The surface that this antibody Fv came to cover on its target, a bacterial HicB family protein, took in a set of β-strands, a neighbouring helix and nearby loops. All structures and binding effects described here were model predictions, and none was an experimental finding.

The target sequence was: MMRYRGYEARVEPDPRAGILHGEVVGIRDVITFQAESADQIEQAFHDSVDYYLGFCRRRGEHPETPGQ

The starting Fv was: VH: QVQLVQSGAEVKKPGASVKVSCKASGYTFTSQYSHWVRQAPGQGLEWMGTINHFLGETNYAQKFQGRVSMTRDTSTSTVYMELSSLRYEDTAVYYCARLRHFQVNKYVIFPFGGFAYWGQGTLVTVSS VL: QSVLTQPASVSGSPGQSITISCTGTSSDSRDLYYVSWYQQHPGKAPKLMIYEVNQRASGVSSRFSGSKSGNTASLTISGLQAEDEADYYCFSNPGRYLWVFGGGTKLTVL

This is the structural model for those sequences.
């Protein structure tokens, strides 16, 4: 399981499509990402968390803190 | 252009099951979620559940737990909703719907954008 | 049972502005983070009007706008026209896979 800025994600391969699918876990929002390689999926995870945090900040909303 | 085409109207007896299909075109099927929403005559919209096309994972509204089953067939770009043990109050129009994609970059798609794409609806009538 | 409360009906005259409210049943402001609004004419599928609280969907008139304050989201329609007569629903995600519509508001243009 990948970790970034206090968030965790799980990744599953899709052998039919040749892609990796990821999902941030432990929060109420559904945040997903996908990529074609292990290097790209880690960057996609980081991008998804960074965008989520920026989205919350721009709207004046507090992001959900996983697990706590 | 994204299009969602549903199967035709059905008439069922109480206690039977119904299976509604929704065929999608114009997007990569396996990286999407499909949702099912119903509307009884003269009533509001009711969210039933969702299926992840890639993982096949489902999440159902508590009201439908144990009676609803959502599946997909990636080879035909089709999702299915099956509702069992039908009652008279299950008479409704059943819609499949898909969220607007918000694409942050090549790899990140956020499902925040509301239901931009709807099937035409499938009337299911439960009567004796 | 909806966790998003809307008035059952609202009315206005052509040319006026009206606002339809959507109130979360809890005090958790996250209930309304991603509110979207749908217009539905009789016999038709719902049409997305507003997403992410205040973003207009493609092809939607600038007469429609959305906002949020505290635990209430609002859809405002300015310059009312006869074609705006429809049912309106808010929608949000108050929990993971807990997606819910408000009860709906019938708008009458008098």

Residues were numbered sequentially along each chain, and binder residues carry the prefix VH or VL. Each candidate was made from the parent, the best design up to that point, and compared with it. The first parent was the starting Fv, which the model could not place on the target with confidence.

When the binder was edited by VL R30N, in CDR-L1, it was predicted to bind about as strongly as before. The mutation traded a long, positive side chain for a short, neutral amide. The placement of the Fv was uncertain with either residue, so no contacts could be assigned, and the parent was kept.

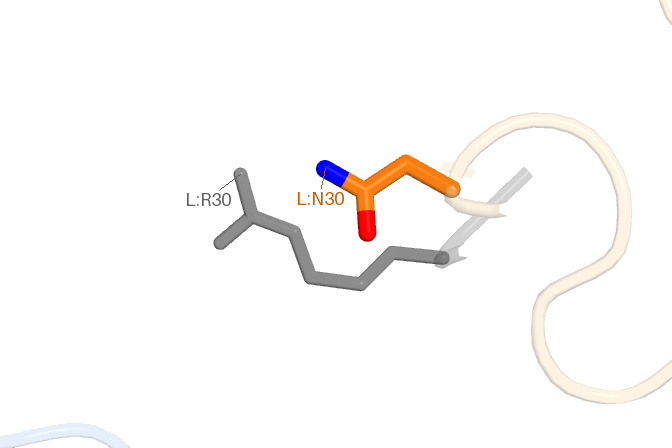
VL R30N, with the old binder laid onto the new pose and no target residue near enough to draw; close-ups show the old side chain in gray, the new one in orange and target residues in blue. Throughout, dashed lines are the polar contacts of just the one model drawn; the text counts only contacts that most of the models share.

With VH L55F in CDR-H2 and VL V53D in CDR-L2, the binder was predicted to grip the target far better. A definite binding mode now emerged. The ring of VH F55 lay against target R10, E12 and H21 on the strands, while VL D53 formed a salt bridge with target R59, though it also sat near the negative target E61. Both the added aromatic surface and the charge pair could have helped, but their shares could not be separated. This candidate became the parent.

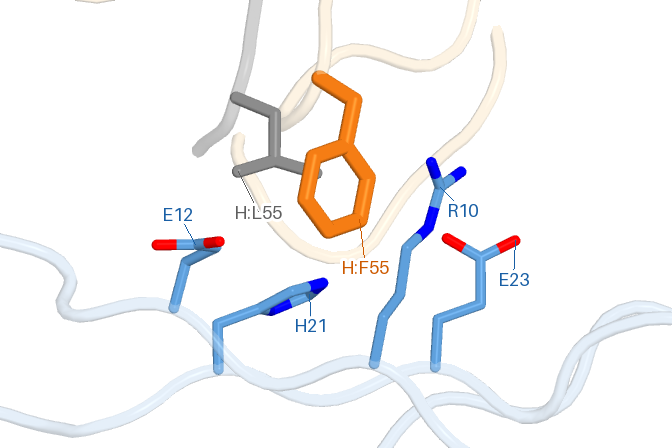
VH L55F with target R10, E12, H21 and E23.

Once VH F102L was made in CDR-H3, predicted recognition of the target continued essentially unaltered. Phenylalanine had rested against target Y51 on the helix, and leucine did the same. This contact apparently did not require an aromatic ring. With nothing gained, the parent was retained.

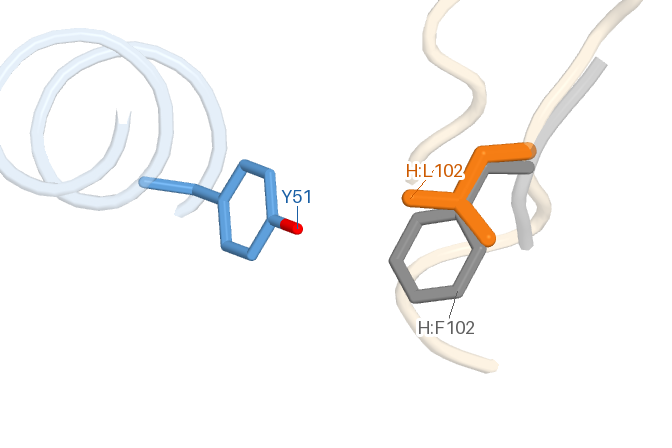
VH F102L with target Y51.

From what the model said, VH E57Q together with VL R96K likely diminished binding. In CDR-H2, VH E57 had formed a salt bridge with target R10, which the neutral glutamine reduced to a hydrogen bond. In CDR-L3, VL R96 had leaned on target I27 and R28, whereas lysine hydrogen-bonded to the backbone of target G26. Hydrogen bonds from VH T30 to target D14 and from VH N105 to target D47 also disappeared. Either mutation could have been responsible, and neither was kept.

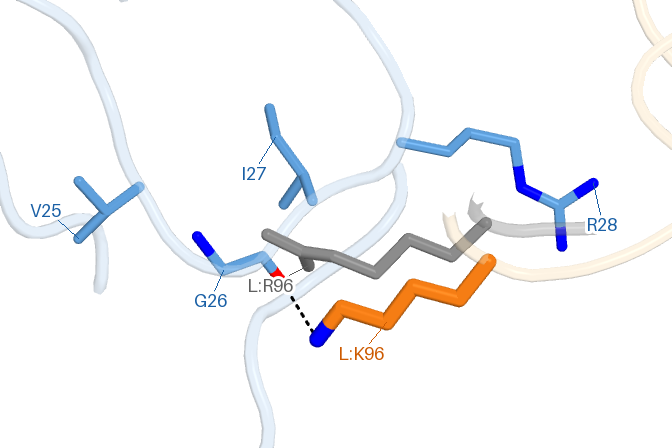
VL R96K with target V25, G26, I27 and R28.

Edited by VL Y33E in CDR-L1, the binder was expected to bind less strongly. Tyrosine had lain against target R28. Glutamate might have been imagined to pair with that arginine, but it instead ended up close to target E61. The likely cost was twofold, a lost packing surface and a new repulsion between acids, and the tyrosine stayed.

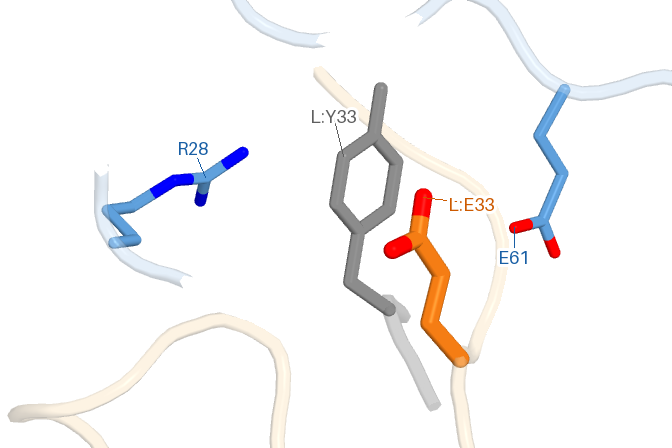
VL Y33E with target R28 and E61.

With VH F55Q, the modelled grip on the target was worse. Glutamine hydrogen-bonded to target R10 and E12 and still touched the side of E12, but it lost the ring's packing against target R10 and H21. Elsewhere, VH S31 gained a hydrogen bond to target Q34, while VH I109 lost its backbone pairing with target T32. Exposed hydrogen bonds compete with water, which may explain why the new ones did not make up for the losses. The mutation was dropped.

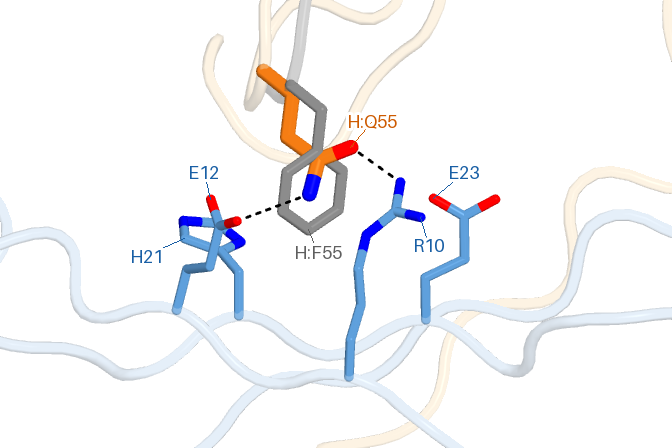
VH F55Q with target R10, E12, H21 and E23.

When VH T28H and VH E57W were made together, predicted recognition deteriorated. In CDR-H1, VH T28 had only grazed target Q34, and histidine found no lasting partner. Tryptophan spread across target R10, E23 and V25 but gave up the salt bridge to R10. VH V108 gained contact with target D47, and the backbone of VL P94 lost a hydrogen bond to target R28. Both candidates that removed the VH E57 charge had thus fared worse, which suggested that it mattered, although each carried a second mutation. The parent stood.

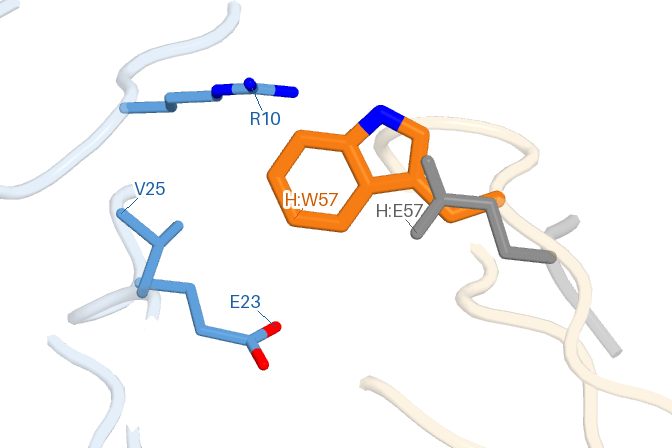
VH E57W with target R10, E23 and V25.

According to the model, VH V104L in CDR-H3 likely had little effect on binding. Leucine met target Y51 just as valine had, and VH F110 picked up a contact with target S48. The site seemed to have room for the extra carbon without rewarding it, so valine was retained.

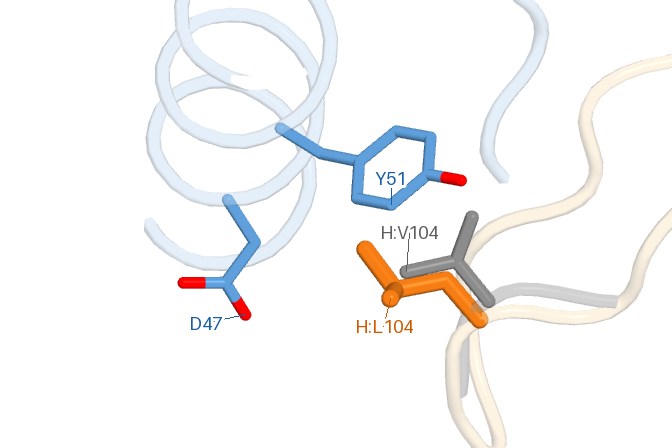
VH V104L with target D47 and Y51.

When the binder was edited by VH F55R, it was predicted to bind less strongly. Arginine kept the packing against target R10 and E12 and formed a salt bridge with E12. However, it brought a positive charge close to target R10 and no longer covered target H21, and VH T30 lost its hydrogen bond to target D14. On a patch with opposite charges side by side, attraction to one was probably offset by repulsion from the other. The candidate was set aside.

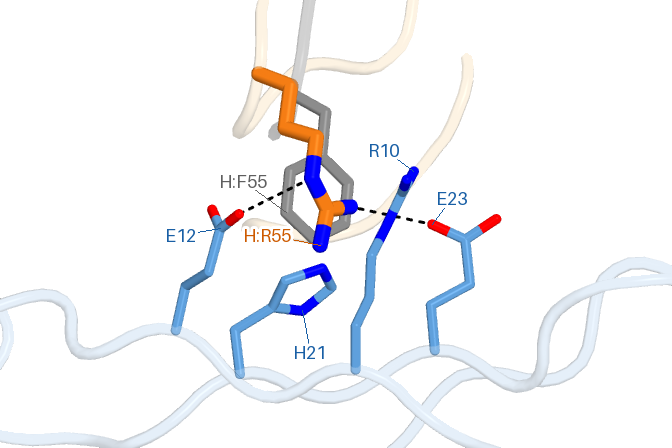
VH F55R with target R10, E12, H21 and E23.

With VH F55V, the binder was computed to grip the target less well. Where phenylalanine had spanned target R10, E12 and H21, the short, branched valine merely brushed E12. Hydrophobic character alone was evidently insufficient, and the position seemed to need reach and breadth as well. Phenylalanine remained.

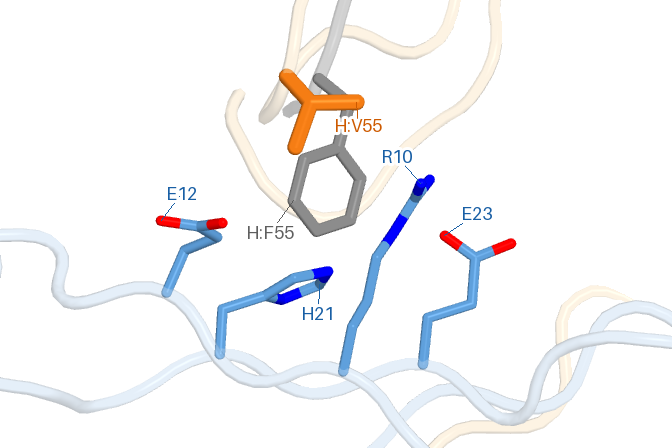
VH F55V with target R10, E12, H21 and E23.

After VH F54L in CDR-H2 and VL Y34I in CDR-L1 were introduced, recognition was expected to deteriorate. Leucine kept the contacts with target E12 and H21 but lost that with target D14. VL Y34 had hydrogen-bonded to target D29 and lain against target D29, F55 and R59, whereas isoleucine reached only target F55.

Other contacts shifted as well. VH V108 moved from target A44 to D47, VH I109 met target Q34, and VL R30 formed a salt bridge with target D29, while VH F55 lost target H21 and VH N105 lost its hydrogen bond to target D47. Both smaller side chains covered less of the target, so the decline could not be assigned to one of them. Neither was carried forward.

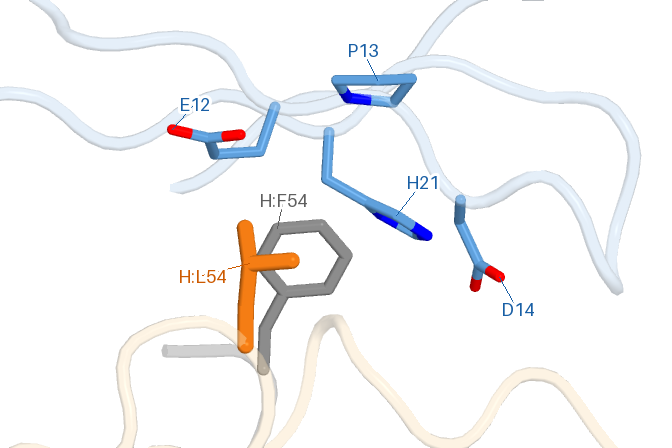
VH F54L with target E12, P13, D14 and H21.

In the model, VH F102K likely left binding about the same. Lysine still lay against target Y51, presumably through the hydrocarbon part of its side chain. Aromatic, aliphatic and charged residues had now all served equally here, marking the position as tolerant. The parent was unchanged.

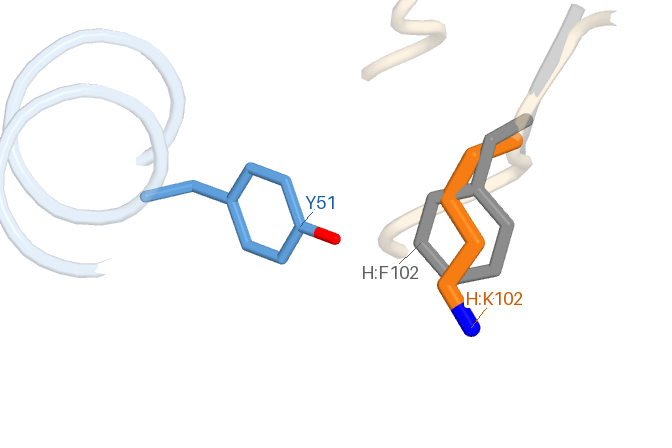
VH F102K with target Y51.

Edited by VL Y34R, the binder was predicted to bind more strongly. Arginine preserved the tyrosine's packing against target D29 and F55, and it replaced a hydrogen bond to D29 with salt bridges to both target D29 and E61. It sat near the positive target R59, although a similar unfavourable approach of VL K68 to R59 disappeared. A long side chain with a positive tip seemed well suited to this pair of acids, and the candidate became the parent.

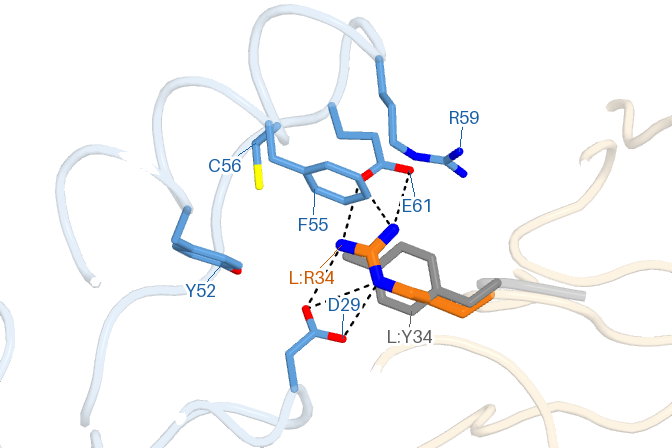
VL Y34R with target D29, Y52, F55, C56, R59 and E61.

With VH F55E and, in CDR-L3, VL P94S, the predicted grip was worse. In this parent, VH F55 covered target R10, E12, H21 and E23. Glutamate kept only the packing against E12, and it mirrored the earlier arginine by pairing with target R10 while approaching the like charge of E12. VL P94 had made glancing contact with target R28, and serine made none that persisted. VL N93 gained a hydrogen bond to the backbone of target R28, but VH N52 lost its bond to target E23, VH F54 lost target E12, and VL R34 lost target F55. The result fitted the other replacements of VH F55, though the serine may have contributed. Both mutations were discarded.

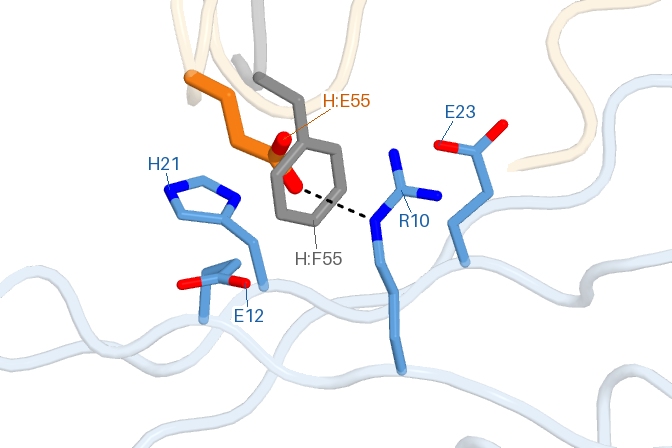
VH F55E with target R10, E12, H21 and E23.

When VH P111H was made in CDR-H3, predicted recognition improved greatly. Proline had simply rested on target V30. Histidine lay against target V30 and T32, hydrogen-bonded to T32, and formed a backbone-to-backbone hydrogen bond with V30. Proline has no backbone NH to donate and restricts the shape of a loop, so replacing it probably let CDR-H3 pair more fully along the target strand.

The neighbouring rings also gained contacts, VH F110 with target F55 and VH F112 with target I31 and Y52. These gains apparently outweighed the contacts lost between VH F102 and target Y51, VH Y107 and target Q34, and VH V108 and target A44. This candidate became the parent.

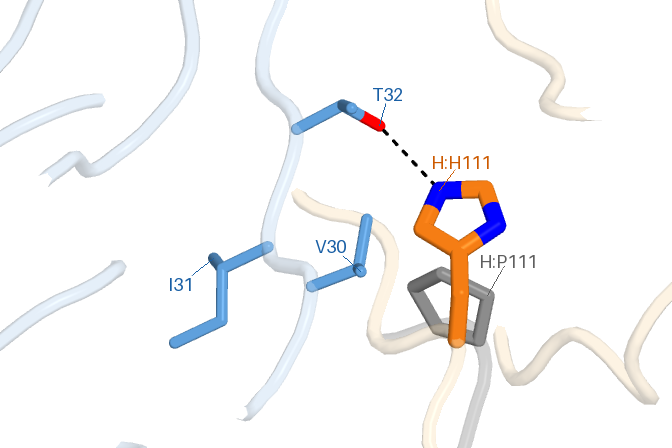
VH P111H with target V30, I31 and T32.

From what the model said, VH F55L combined with VH H111P likely diminished binding severely. Both mutations restored starting residues. Leucine touched target E12 and H21 but left target R10 and E23 uncovered, and VH N52 lost its hydrogen bond to E23. Proline only skimmed target V30 and I31, the histidine's hydrogen bonds vanished, and VH I109 lost its backbone pairing with target T32. New contacts of VH F102 with target Y51 and VH Y107 with target Q40 did not compensate. The proline had already been shown to be costly on its own, but the leucine's share remained unknown. The parent was kept.

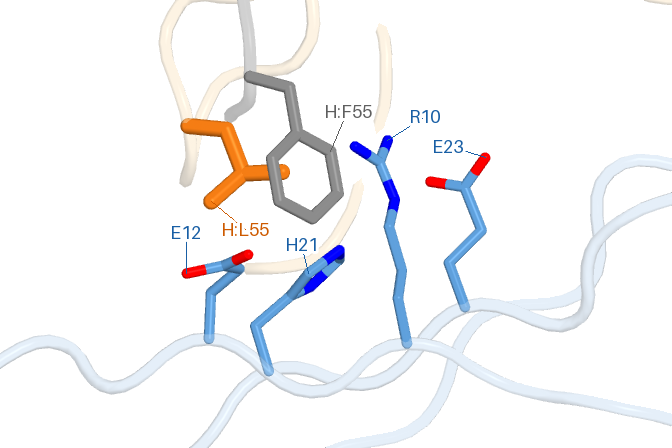
VH F55L with target R10, E12, H21 and E23.

The best design overall therefore carried VH L55F, VH P111H, VL Y34R and VL V53D. It was predicted to bind far better than the starting Fv, with a confidently modelled interface.

Its sequences were: VH: QVQLVQSGAEVKKPGASVKVSCKASGYTFTSQYSHWVRQAPGQGLEWMGTINHFFGETNYAQKFQGRVSMTRDTSTSTVYMELSSLRYEDTAVYYCARLRHFQVNKYVIFHFGGFAYWGQGTLVTVSS VL: QSVLTQPASVSGSPGQSITISCTGTSSDSRDLYRVSWYQQHPGKAPKLMIYEDNQRASGVSSRFSGSKSGNTASLTISGLQAEDEADYYCFSNPGRYLWVFGGGTKLTVL

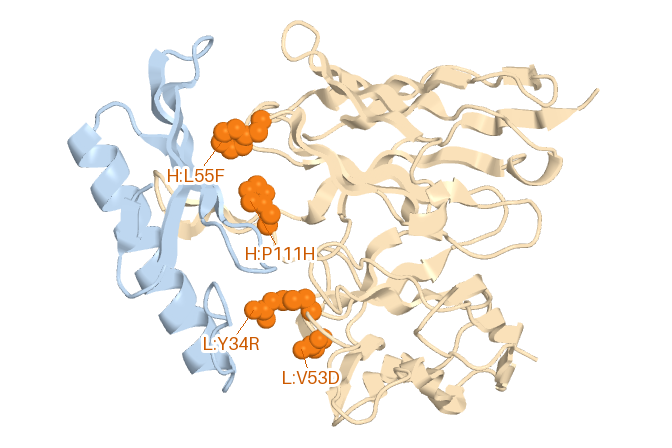
The final complex, with the target in pale blue, the binder in pale orange and the side chains that differ from the start as orange spheres.

The predictions favoured a CDR-H3 that ran along the target strand, with VH Y107, I109 and H111 pairing through their backbones with target Q34, T32 and V30. Histidine was much preferred to proline at VH 111. Beside it, the rings of VH F110 and F112 covered the hydrophobic patch of target I31, Y52 and F55. VH 102 and 104, near target Y51, accepted every replacement tried.

Over target R10, E12, H21 and E23, the predictions favoured a broad, uncharged ring at VH 55, and small, polar or charged substitutes were best avoided. Phenylalanine at VH 54 and an acid at VH 57, facing target R10, appeared worth keeping, though neither was tested alone. In the light chain, the favoured arrangement was tyrosine rather than an acid at VL 33, arginine at VL 34 between target D29 and E61, and, on less direct evidence, an acid at VL 53 facing target R59. On this target, a new charge tended to pay when it found opposite partners while preserving the packing of the residue it replaced.